# An antibody Fv at the surface of CsdE

The starting design was a 231-residue antibody Fv set against loops and helices of the sulfur acceptor protein CsdE from Gammaproteobacteria. Every structure and binding effect described here was computed rather than measured.

Target sequence: MTELNRNAIQAQLKACTSKEATFKELVSLSKQLERLTDAEKIEENKVKGCESAVWLIERQENGVCSFKADSDAKLMRGVLMVILSLANGHSKAELQATDLAAELNEFNLSSYLTSSRTNGILGILQQIQT

Starting design: VH: EVQLVESGGGLVQPGGSLKLSCAASGFTFSNYTMNWVRQAPGKGLEWVARINLIKYGGDTYYADSVKDRFTISRDDSKNTAYLQMNNLKTEDTAVYYCARTDMGFGHAFDYWGQGTLVTVSS VL: QTVVTQEPSLTVSPGGTVTLTCGSSTGAITTKHIVNWVQQKPGQAPRGLIGSKGKKVSGTPARFSGSLLGGKAALTLSGVQPEDEAEYYCLLFYRRLWVFGGGTKLTVL

Co-folded model of the target and the binder:
């Protein structure tokens, strides 16, 4: 299983100097996302409020959260890689103590965000923290 | 039993470099977050750095006082954490402890090493 | 810059009760925060006492308890023993970093 590295993903996205470079990097990240199986893409795993279908699965081992996520939308899968890099390897208490939305703003993603995409992303972050 | 043993401390001039090691035994090292904590002579404790589990990307975090000068790392095959210290300053003079964090039990800093002394002096 | 504040020193008689507090420059400490307590006796390495939500590290005596009090974290010692004379640090998890308080020197007289 590929291990997520927040610092590497942040460096890649911060190096982008245009909308086109940012979208290209998100597409590259989307190809690295471990996809969910059809058995995992069920209604109870679906995040509500997302414009595109988004699924999120949480597991815990020894108090440490590990998430898997998927979406039908390619650019959203790239954003999910960023979100997973913020969340995986931390306890629920750590995630609840962290302003994940503020941290996500550090990834140079403004060219992707619409109001509906922002709302969907906030729903994903809220579910990670629940 | 759980043991953490620091080594690599010594005397170094300002601007110099030093690498500390923390050898771990008695537990599954790869399952724990590792920290460096320092204590200047006659002063309190200061958290320096931590490194997350490699299976979750091995993300690193630093106190502002050492950011961009210090690098924490780990080699799970050797059960060892490291602290590479570059561009050392006199205010970095301290005993350096390694400690583990039990994320499954209240995030406690439950086991500490004995410390290793770093002196930065002209 | 986050600052975590503790009483510099406190004194208690053997058998007495004392409460050490831990405050944050970022605002009130609540059940959403992670706060730990660490003991250091003179000439010794620190040891963990209490993790988040008052969870005691193995070997922490029953007389130690962690709680929240008026927007601060609190460490209460009930029935203090002479061997409890030590320096006590709280540490707060804030924005992915740990921040130690200045420590409280507890004297048992």
């Amino acid at each position: 299983m590929t291990e997520l590295n927040r610092n590497a993903i942040q460096a890649q996205l911060k190096a982008c100097t245009s909308k086109e470079a940012t979208f290209k990097e998100l597409v590259s990240l989307s190809k690295q996302l471990e996809r969910l199986t059809d058995a995992e893409k069920i209604e109870e795993n679906k995040v509500k409020g997302c414009e595109s279908a988004v699924w999120l699965i949480e597991r815990q081992e020894n108090g440490v959260c590990s998430f898997k996520a998927d979406s039908d939308a390619k650019l959203m899968r790239g954003v999910l890689m960023v979100i997973l890099s913020l969340a995986n390897g931390h306890s629920k208490a750590e995630l609840q103590a962290t302003d994940l939305a503020a941290e996500l703003n550090e990834f140079n993603l403004s060219s992707y965000l619409t109001s509906s995409r922002t709302n969907g992303i906030l729903g994903i972050l809220q579910q990670i923290q629940t | 039993e759980v043991q953490l043993v620091e080594s690599g401390g010594g005397l170094v001039q300002p601007g110099g470099s030093l690498k500390l090691s923390c050898a771990a035994s008695g537990f599954t090292f790869s399952n724990y977050t590792m920290n460096w904590v320092r204590q200047a002579p006659g002063k309190g404790l200061e958290w320096v750095a931590r490194i997350n589990l490699i299976k979750y990307g091995g993300d690193t975090y630093y106190a502002d006082s050492v950011k961009d000068r210090f690098t924490i790392s780990r080699d799970d095959s050797k059960n060892t954490a490291y602290l590479q210290m570059n561009n050392l300053k006199t205010e970095d003079t301290a005993v350096y402890y390694c400690a583990r964090t039990d994320m499954g039990f209240g995030h406690a800093f439950d086991y500490w090493g004995q410390g290793t002394l770093v002196t930065v002096s002209s | 810059q986050t600052v975590v504040t503790q009483e510099p020193s406190l004194t208690v008689s053997p058998g007495g009760t004392v409460t050490l507090t831990c405050g944050s420059s970022t605002g009130a400490i609540t059940t959403k925060h992670i706060v730990n307590w660490v003991q250091q006796k003179p000439g010794q390495a620190p040891r963990g006492l209490i993790g988040s939500k008052g969870k005691k590290v193995s070997g922490t005596p029953a007389r130690f308890s962690g709680s929240l009090l008026g927007g601060k974290a609190a460490l209460t010692l009930s029935g203090v023993q002479p061997e409890d004379e030590a320096e006590y640090y709280c540490l707060l998890f804030y924005r992915r970093l740990w921040v130690f308080g200045g420590g409280t020197k507890l004297t048992v007289l």

Binder residues carry H: for the heavy chain or L: for the light chain, and target residues have no prefix. Numbering is sequential along each chain.

In CDR-H2, H:Asn52 hydrogen-bonded to the Gly89 backbone, H:Lys55 formed a salt bridge with Glu61, and H:Tyr56 lay across Val64, Ser66, Asn88 and Gly89. H:Gly57 and H:Asp59 met the target's N-terminal stretch. CDR-H3 placed H:Met103 against Val64 and His90, and H:His107 beside Ser91. L:Ile34 and L:Phe93 rested on Glu94, while L:Arg96 reached His90 and Glu103.

## Polar contacts of CDR-H2 and CDR-L3

For binding to the target, H:N52D/H:K55R was predicted to be very harmful. The mutations replaced the partners of Gly89 and Glu61, and the design could not be placed reliably on CsdE. Neither mutation could be blamed alone, and the starting design remained the incumbent, the best so far.

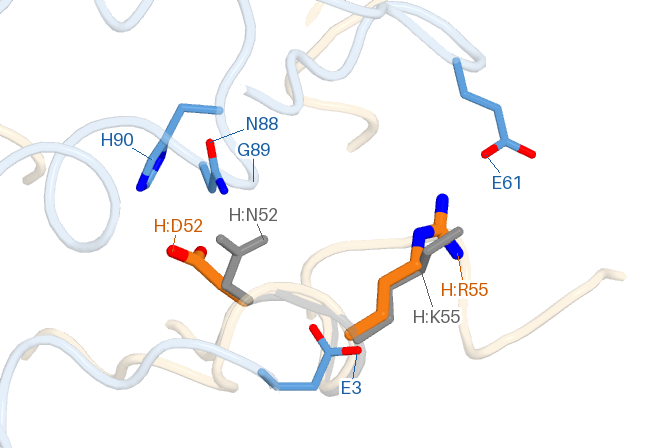
H:N52D/H:K55R laid onto the incumbent's pose, with old side chains gray, new ones orange and target residues, including Glu61 and Gly89, blue. The close-ups each come from a single predicted structure, whose polar contacts are dashed; some don't hold up in repeat predictions, and the text doesn't count them.

There was reason to expect that L:R96D made binding much weaker. The arginine had hydrogen-bonded to His90 and the Leu86 backbone and paired with Glu103, whereas the variant had no dependable pose. A short carboxylate probably could not span these partners and would repel Glu103.

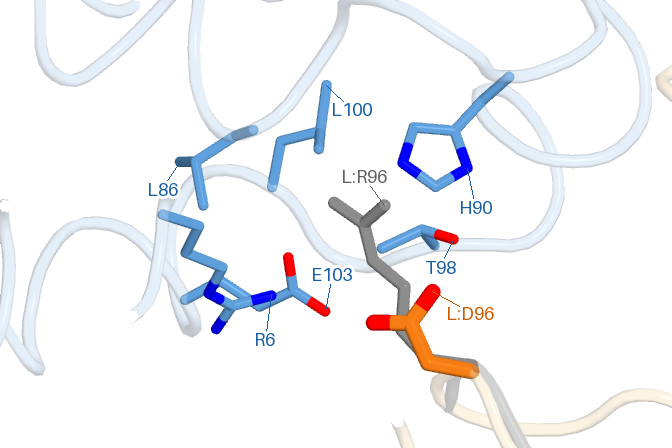
L:R96D overlaid on the incumbent's pose near Leu86, His90 and Glu103.

## The N-terminal stretch and CDR-H3

The binder with H:G57D was a far weaker predicted hit than the incumbent. The glycine backbone had hydrogen-bonded to Leu4 and Asn5. No trustworthy arrangement emerged with aspartate, leaving the cause unclear.

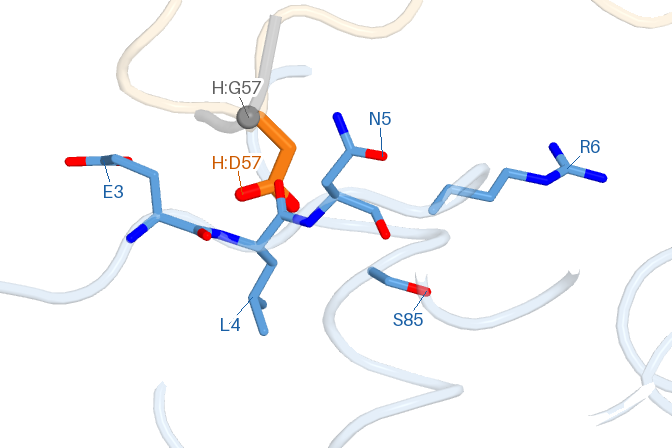
H:G57D overlaid on the incumbent's pose beside Leu4 and Asn5.

H:G57Y could be called a predicted winner for binding. Tyrosine gave up the backbone bond to Leu4 but kept the one to Asn5, and it settled against Thr2, Leu4 and Asn5. The added contact surface plausibly explained the gain, and this design became the incumbent.

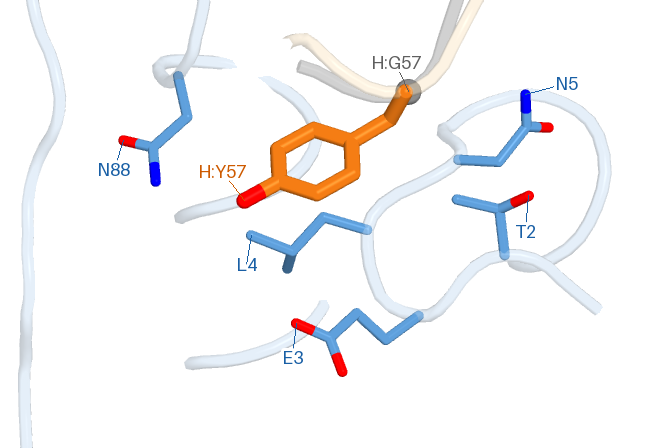
H:G57Y beside Thr2, Leu4 and Asn5.

With H:Y57G/H:G104S/H:H107D, affinity was expected to increase greatly. The tyrosine's packing disappeared, but H:Ser104 rested against Asn62, which glycine had only grazed, and H:Asp107 retained the hydrogen bond to Ser91. Elsewhere, H:Met103 gained contact with Ser91, and L:Ile34 with Ala97. This new incumbent differed from the start only by the CDR-H3 pair, which therefore helped jointly, in unknown shares.

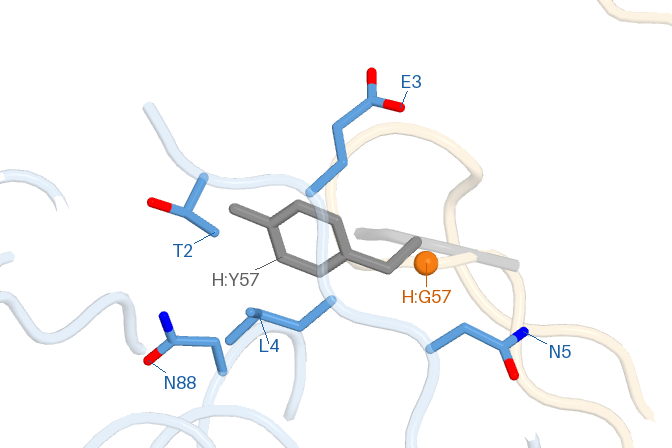
H:Y57G beside Thr2, Leu4 and Asn5.

H:K55R/H:G57E/L:I34L was evaluated for binding, and the computed call was neutral. H:Arg55 found no stable partner where lysine had by now made only slight contact, and H:Glu57 lay against Leu4 and Asn5 without glycine's backbone bond. L:Leu34 kept Ala93 and Glu94 but lost Ala97, while H:Asp59 lost its bond to Arg6. Gains and losses may have cancelled, and the incumbent stayed.

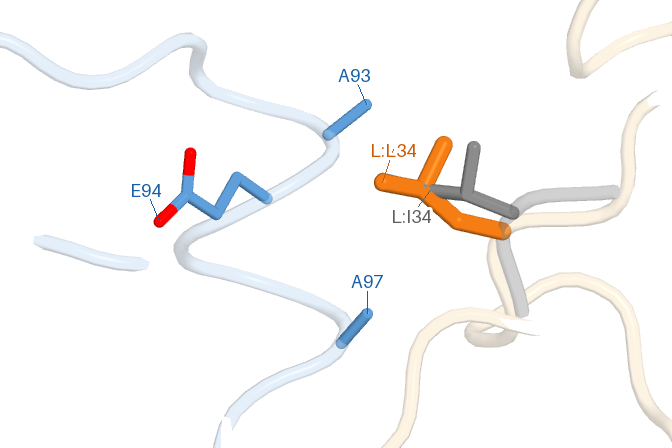
L:I34L beside Ala93, Glu94 and Ala97.

## Around Gly89, His90 and Glu94

For modelled binding, L:R96K was very harmful. Lysine kept a salt bridge to Glu94 and still touched Glu103, but it lost the Glu103 salt bridge, the Thr98 contact and the hydrogen bonds to Leu86 and His90. Positive charge alone thus seemed insufficient, probably because arginine's longer reach and broad guanidinium group could serve several partners at once.

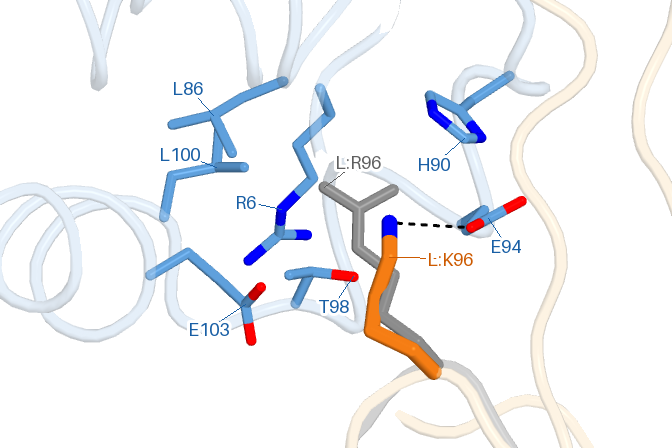
L:R96K among Leu86, His90, Glu94 and Glu103.

There was reason to expect that H:N52D/H:F105N made binding stronger. The local contacts did not explain this: H:Asp52 lost the bond to Gly89 and sat near the like-charged Glu94, and neither residue at H:105 engaged the target steadily. The benefit may have been indirect, since H:Tyr61 gained a hydrogen bond to Arg6 and L:Phe93 reached Ala97. Both mutations entered the incumbent, although H:N52D had earlier fared badly in different company.

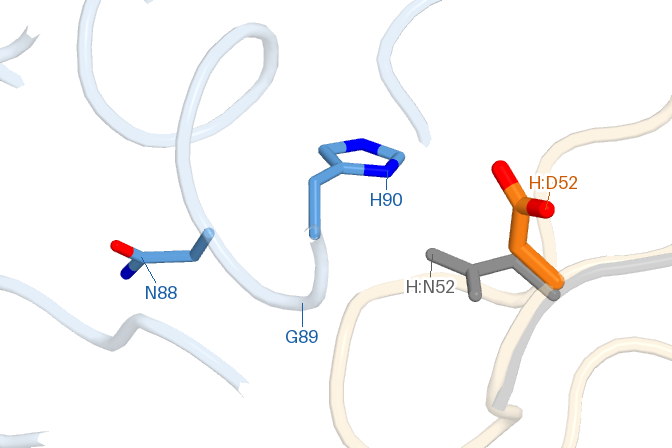
H:N52D beside Asn88, Gly89 and His90.

The binder with H:Y56R/H:S104R/L:R96S was a far weaker predicted hit than the incumbent. It surrendered the aromatic ring against Glu3, Ser66, Asn88 and Gly89, the serine against Asn62, and the light-chain arginine's network, and no reliable complex resulted. Earlier designs suggested that losing L:Arg96 could suffice, so the other mutations could not be judged.

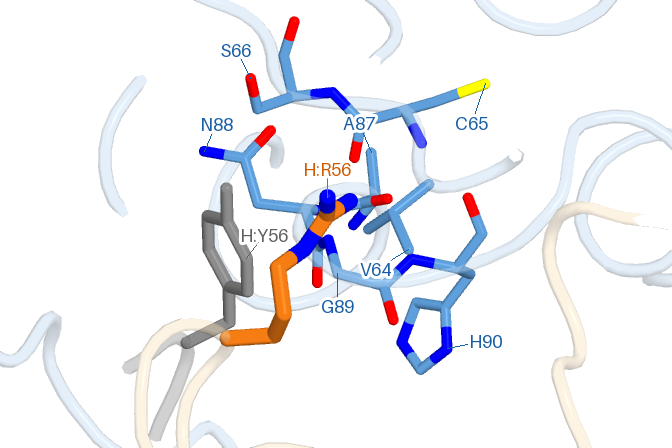
H:Y56R overlaid on the incumbent's pose near Ser66, Asn88 and Gly89.

## The Val64 patch and the Gln96 edge

H:L53Y/L:K32W could be called a heavy loser for predicted binding. H:Leu53 had leaned on Val64, while L:Lys32 had only brushed Gln96 and Ala97. Either bulky ring might have crowded its surroundings, but without a credible pose this remained conjecture.

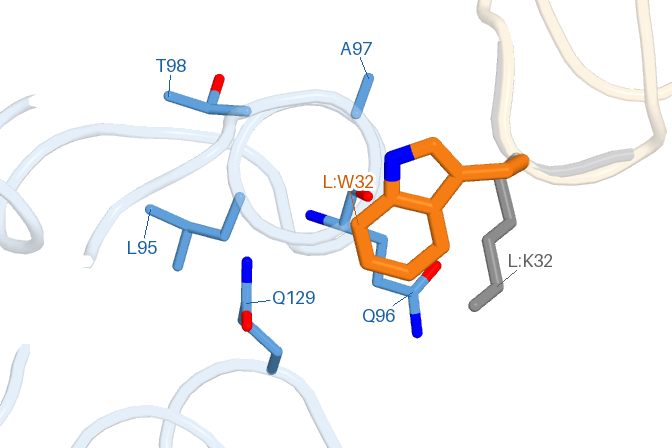
L:K32W overlaid on the incumbent's pose near Gln96 and Ala97.

With H:D59Y/L:K32R, affinity was expected to stay about the same. H:Tyr59 kept the hydrogen bond to the Arg6 backbone and traded the one to Asn5 for the Leu4 backbone. L:Arg32 bonded to the Gln96 backbone, and H:Lys55 regained its bridge to Glu61. However, H:Leu53 left Val64 and H:Gly57 lost its bond to Asn5. The exchange appeared even, and neither mutation was kept.

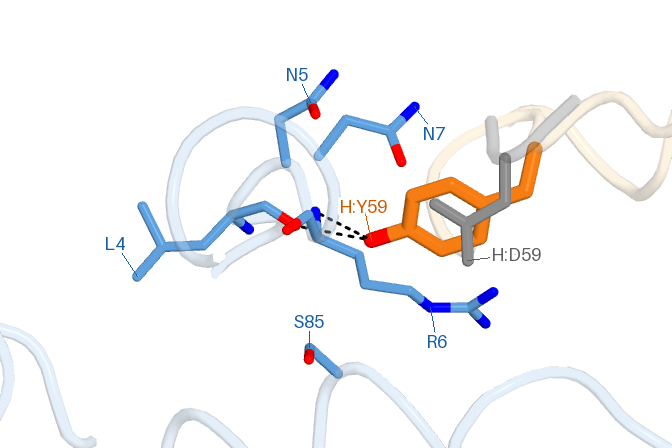
H:D59Y beside Leu4, Asn5 and Arg6.

H:L53Q was evaluated for binding, and the computed call was unfavorable. Glutamine only skimmed Val64, and L:Phe93 lost Ala97, although H:Asp52 no longer lay close to Glu94. A polar amide was probably a poorer match than leucine for valine's nonpolar surface.

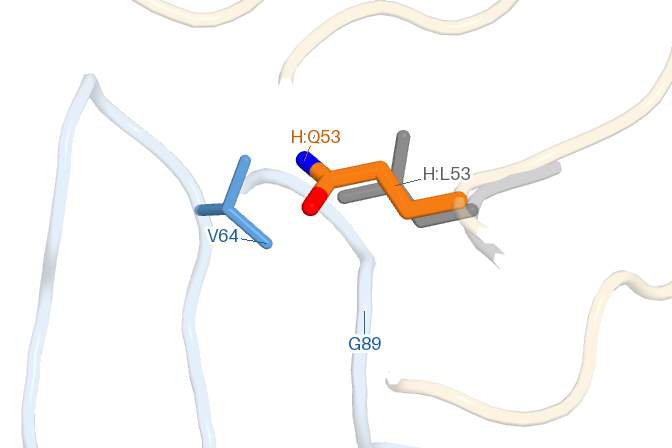
H:L53Q beside Val64 and Gly89.

For binding to the target, H:D52F was predicted to be harmful. Phenylalanine removed the like-charge approach to Glu94 and lay against His90, but H:Leu53 lost Val64. The ring may have disturbed its neighbor at a cost greater than any local gain.

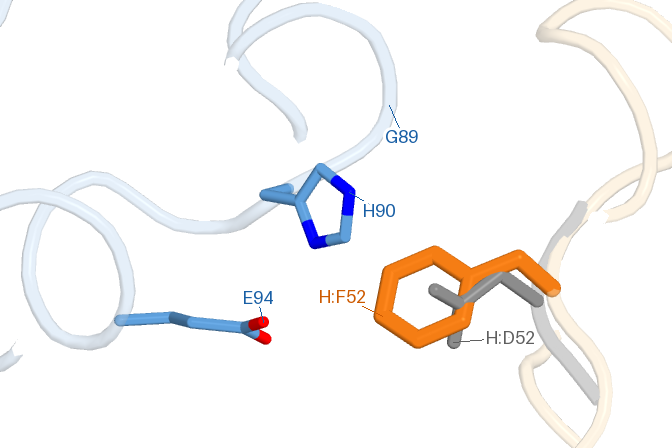
H:D52F beside Gly89, His90 and Glu94.

There was reason to expect that H:I54H/H:M103Q/L:K32F made binding much weaker. H:Met103 had nestled against Val64, His90 and Ser91, whereas H:Ile54 and L:Lys32 had made only glancing contacts. Losing the methionine was a plausible cause, but the design had no well-defined placement and no mutation was tested alone.

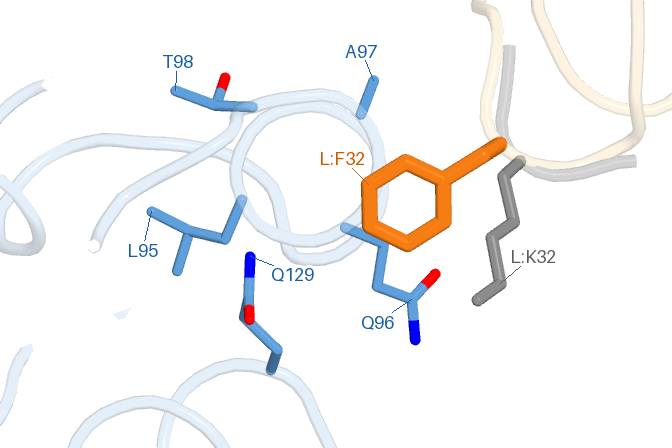
L:K32F overlaid on the incumbent's pose near Gln96 and Ala97.

## The Asn62 loop and the Glu103 site

The binder with H:N31Q was predicted to be a comparable hit to the incumbent and was not carried forward. The longer amide hydrogen-bonded to Asn62, which asparagine had scarcely reached. Such a bond may add little when it merely replaces bonds to water.

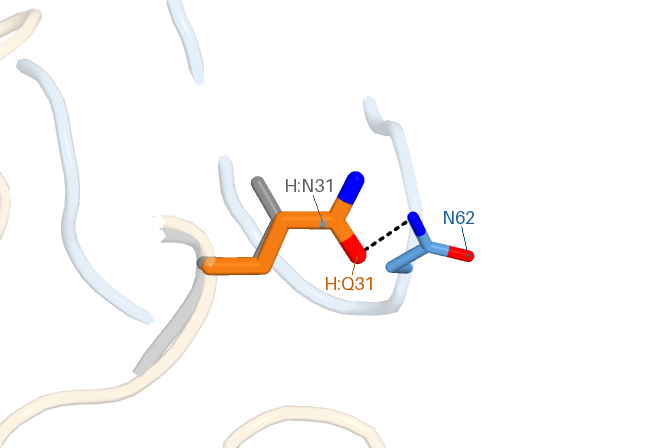
H:N31Q beside Asn62.

L:R96Q could be called a loser for predicted binding, by a wide margin. Arginine had linked Leu86, His90, Glu94, Thr98 and Glu103, and with glutamine the binder's position became uncertain. A neutral amide can donate hydrogen bonds, but it presumably lacked both the charge and the reach for this site.

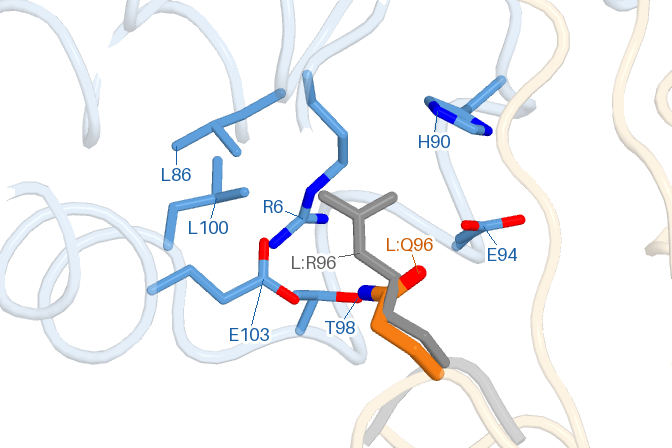
L:R96Q overlaid on the incumbent's pose near His90, Glu94 and Glu103.

## The whole interface

The best design overall carried H:N52D/H:G104S/H:F105N/H:H107D. It was predicted to bind far better than the start, with a confidently modelled interface.

Final design: VH: EVQLVESGGGLVQPGGSLKLSCAASGFTFSNYTMNWVRQAPGKGLEWVARIDLIKYGGDTYYADSVKDRFTISRDDSKNTAYLQMNNLKTEDTAVYYCARTDMSNGDAFDYWGQGTLVTVSS VL: QTVVTQEPSLTVSPGGTVTLTCGSSTGAITTKHIVNWVQQKPGQAPRGLIGSKGKKVSGTPARFSGSLLGGKAALTLSGVQPEDEAEYYCLLFYRRLWVFGGGTKLTVL

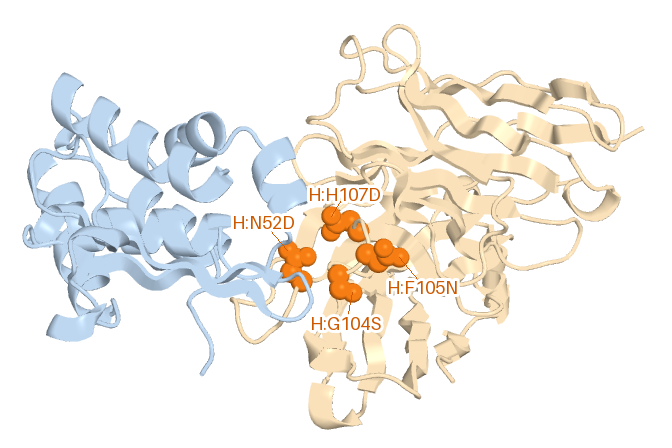
The final complex, with CsdE pale blue, the binder pale orange and side chains that differ from the start as orange spheres.

The predictions most clearly favored arginine at L:96, bonding to Leu86 and His90 and pairing with Glu94 and Glu103 despite nearby Arg6. Aspartate, glutamine and even lysine fared far worse. They also favored nonpolar leucine at H:53 against Val64. Aromatic H:Tyr56 and flexible, hydrophobic H:Met103 made broad contacts, although neither was tested alone. Around them, H:Arg50 paired with Glu94, L:Ile34 and L:Phe93 covered Glu94 and Ala97, and H:Asp59 and H:Tyr61 held Arg6.

In CDR-H3, the predictions favored the small polar pair H:Ser104 and H:Asp107, facing Asn62 and Ser91. H:Asp52 and H:Asn105 were likewise supported only as a pair. H:57 accepted glycine or tyrosine, and glutamate in one combination. The results argued against aspartate there, phenylalanine at H:52 and glutamine at H:53. Aromatic residues at L:32 remained suspect, having appeared only in poor combinations, while extra hydrogen bonds to Asn62 or Gln96 brought no evident gain in predicted binding.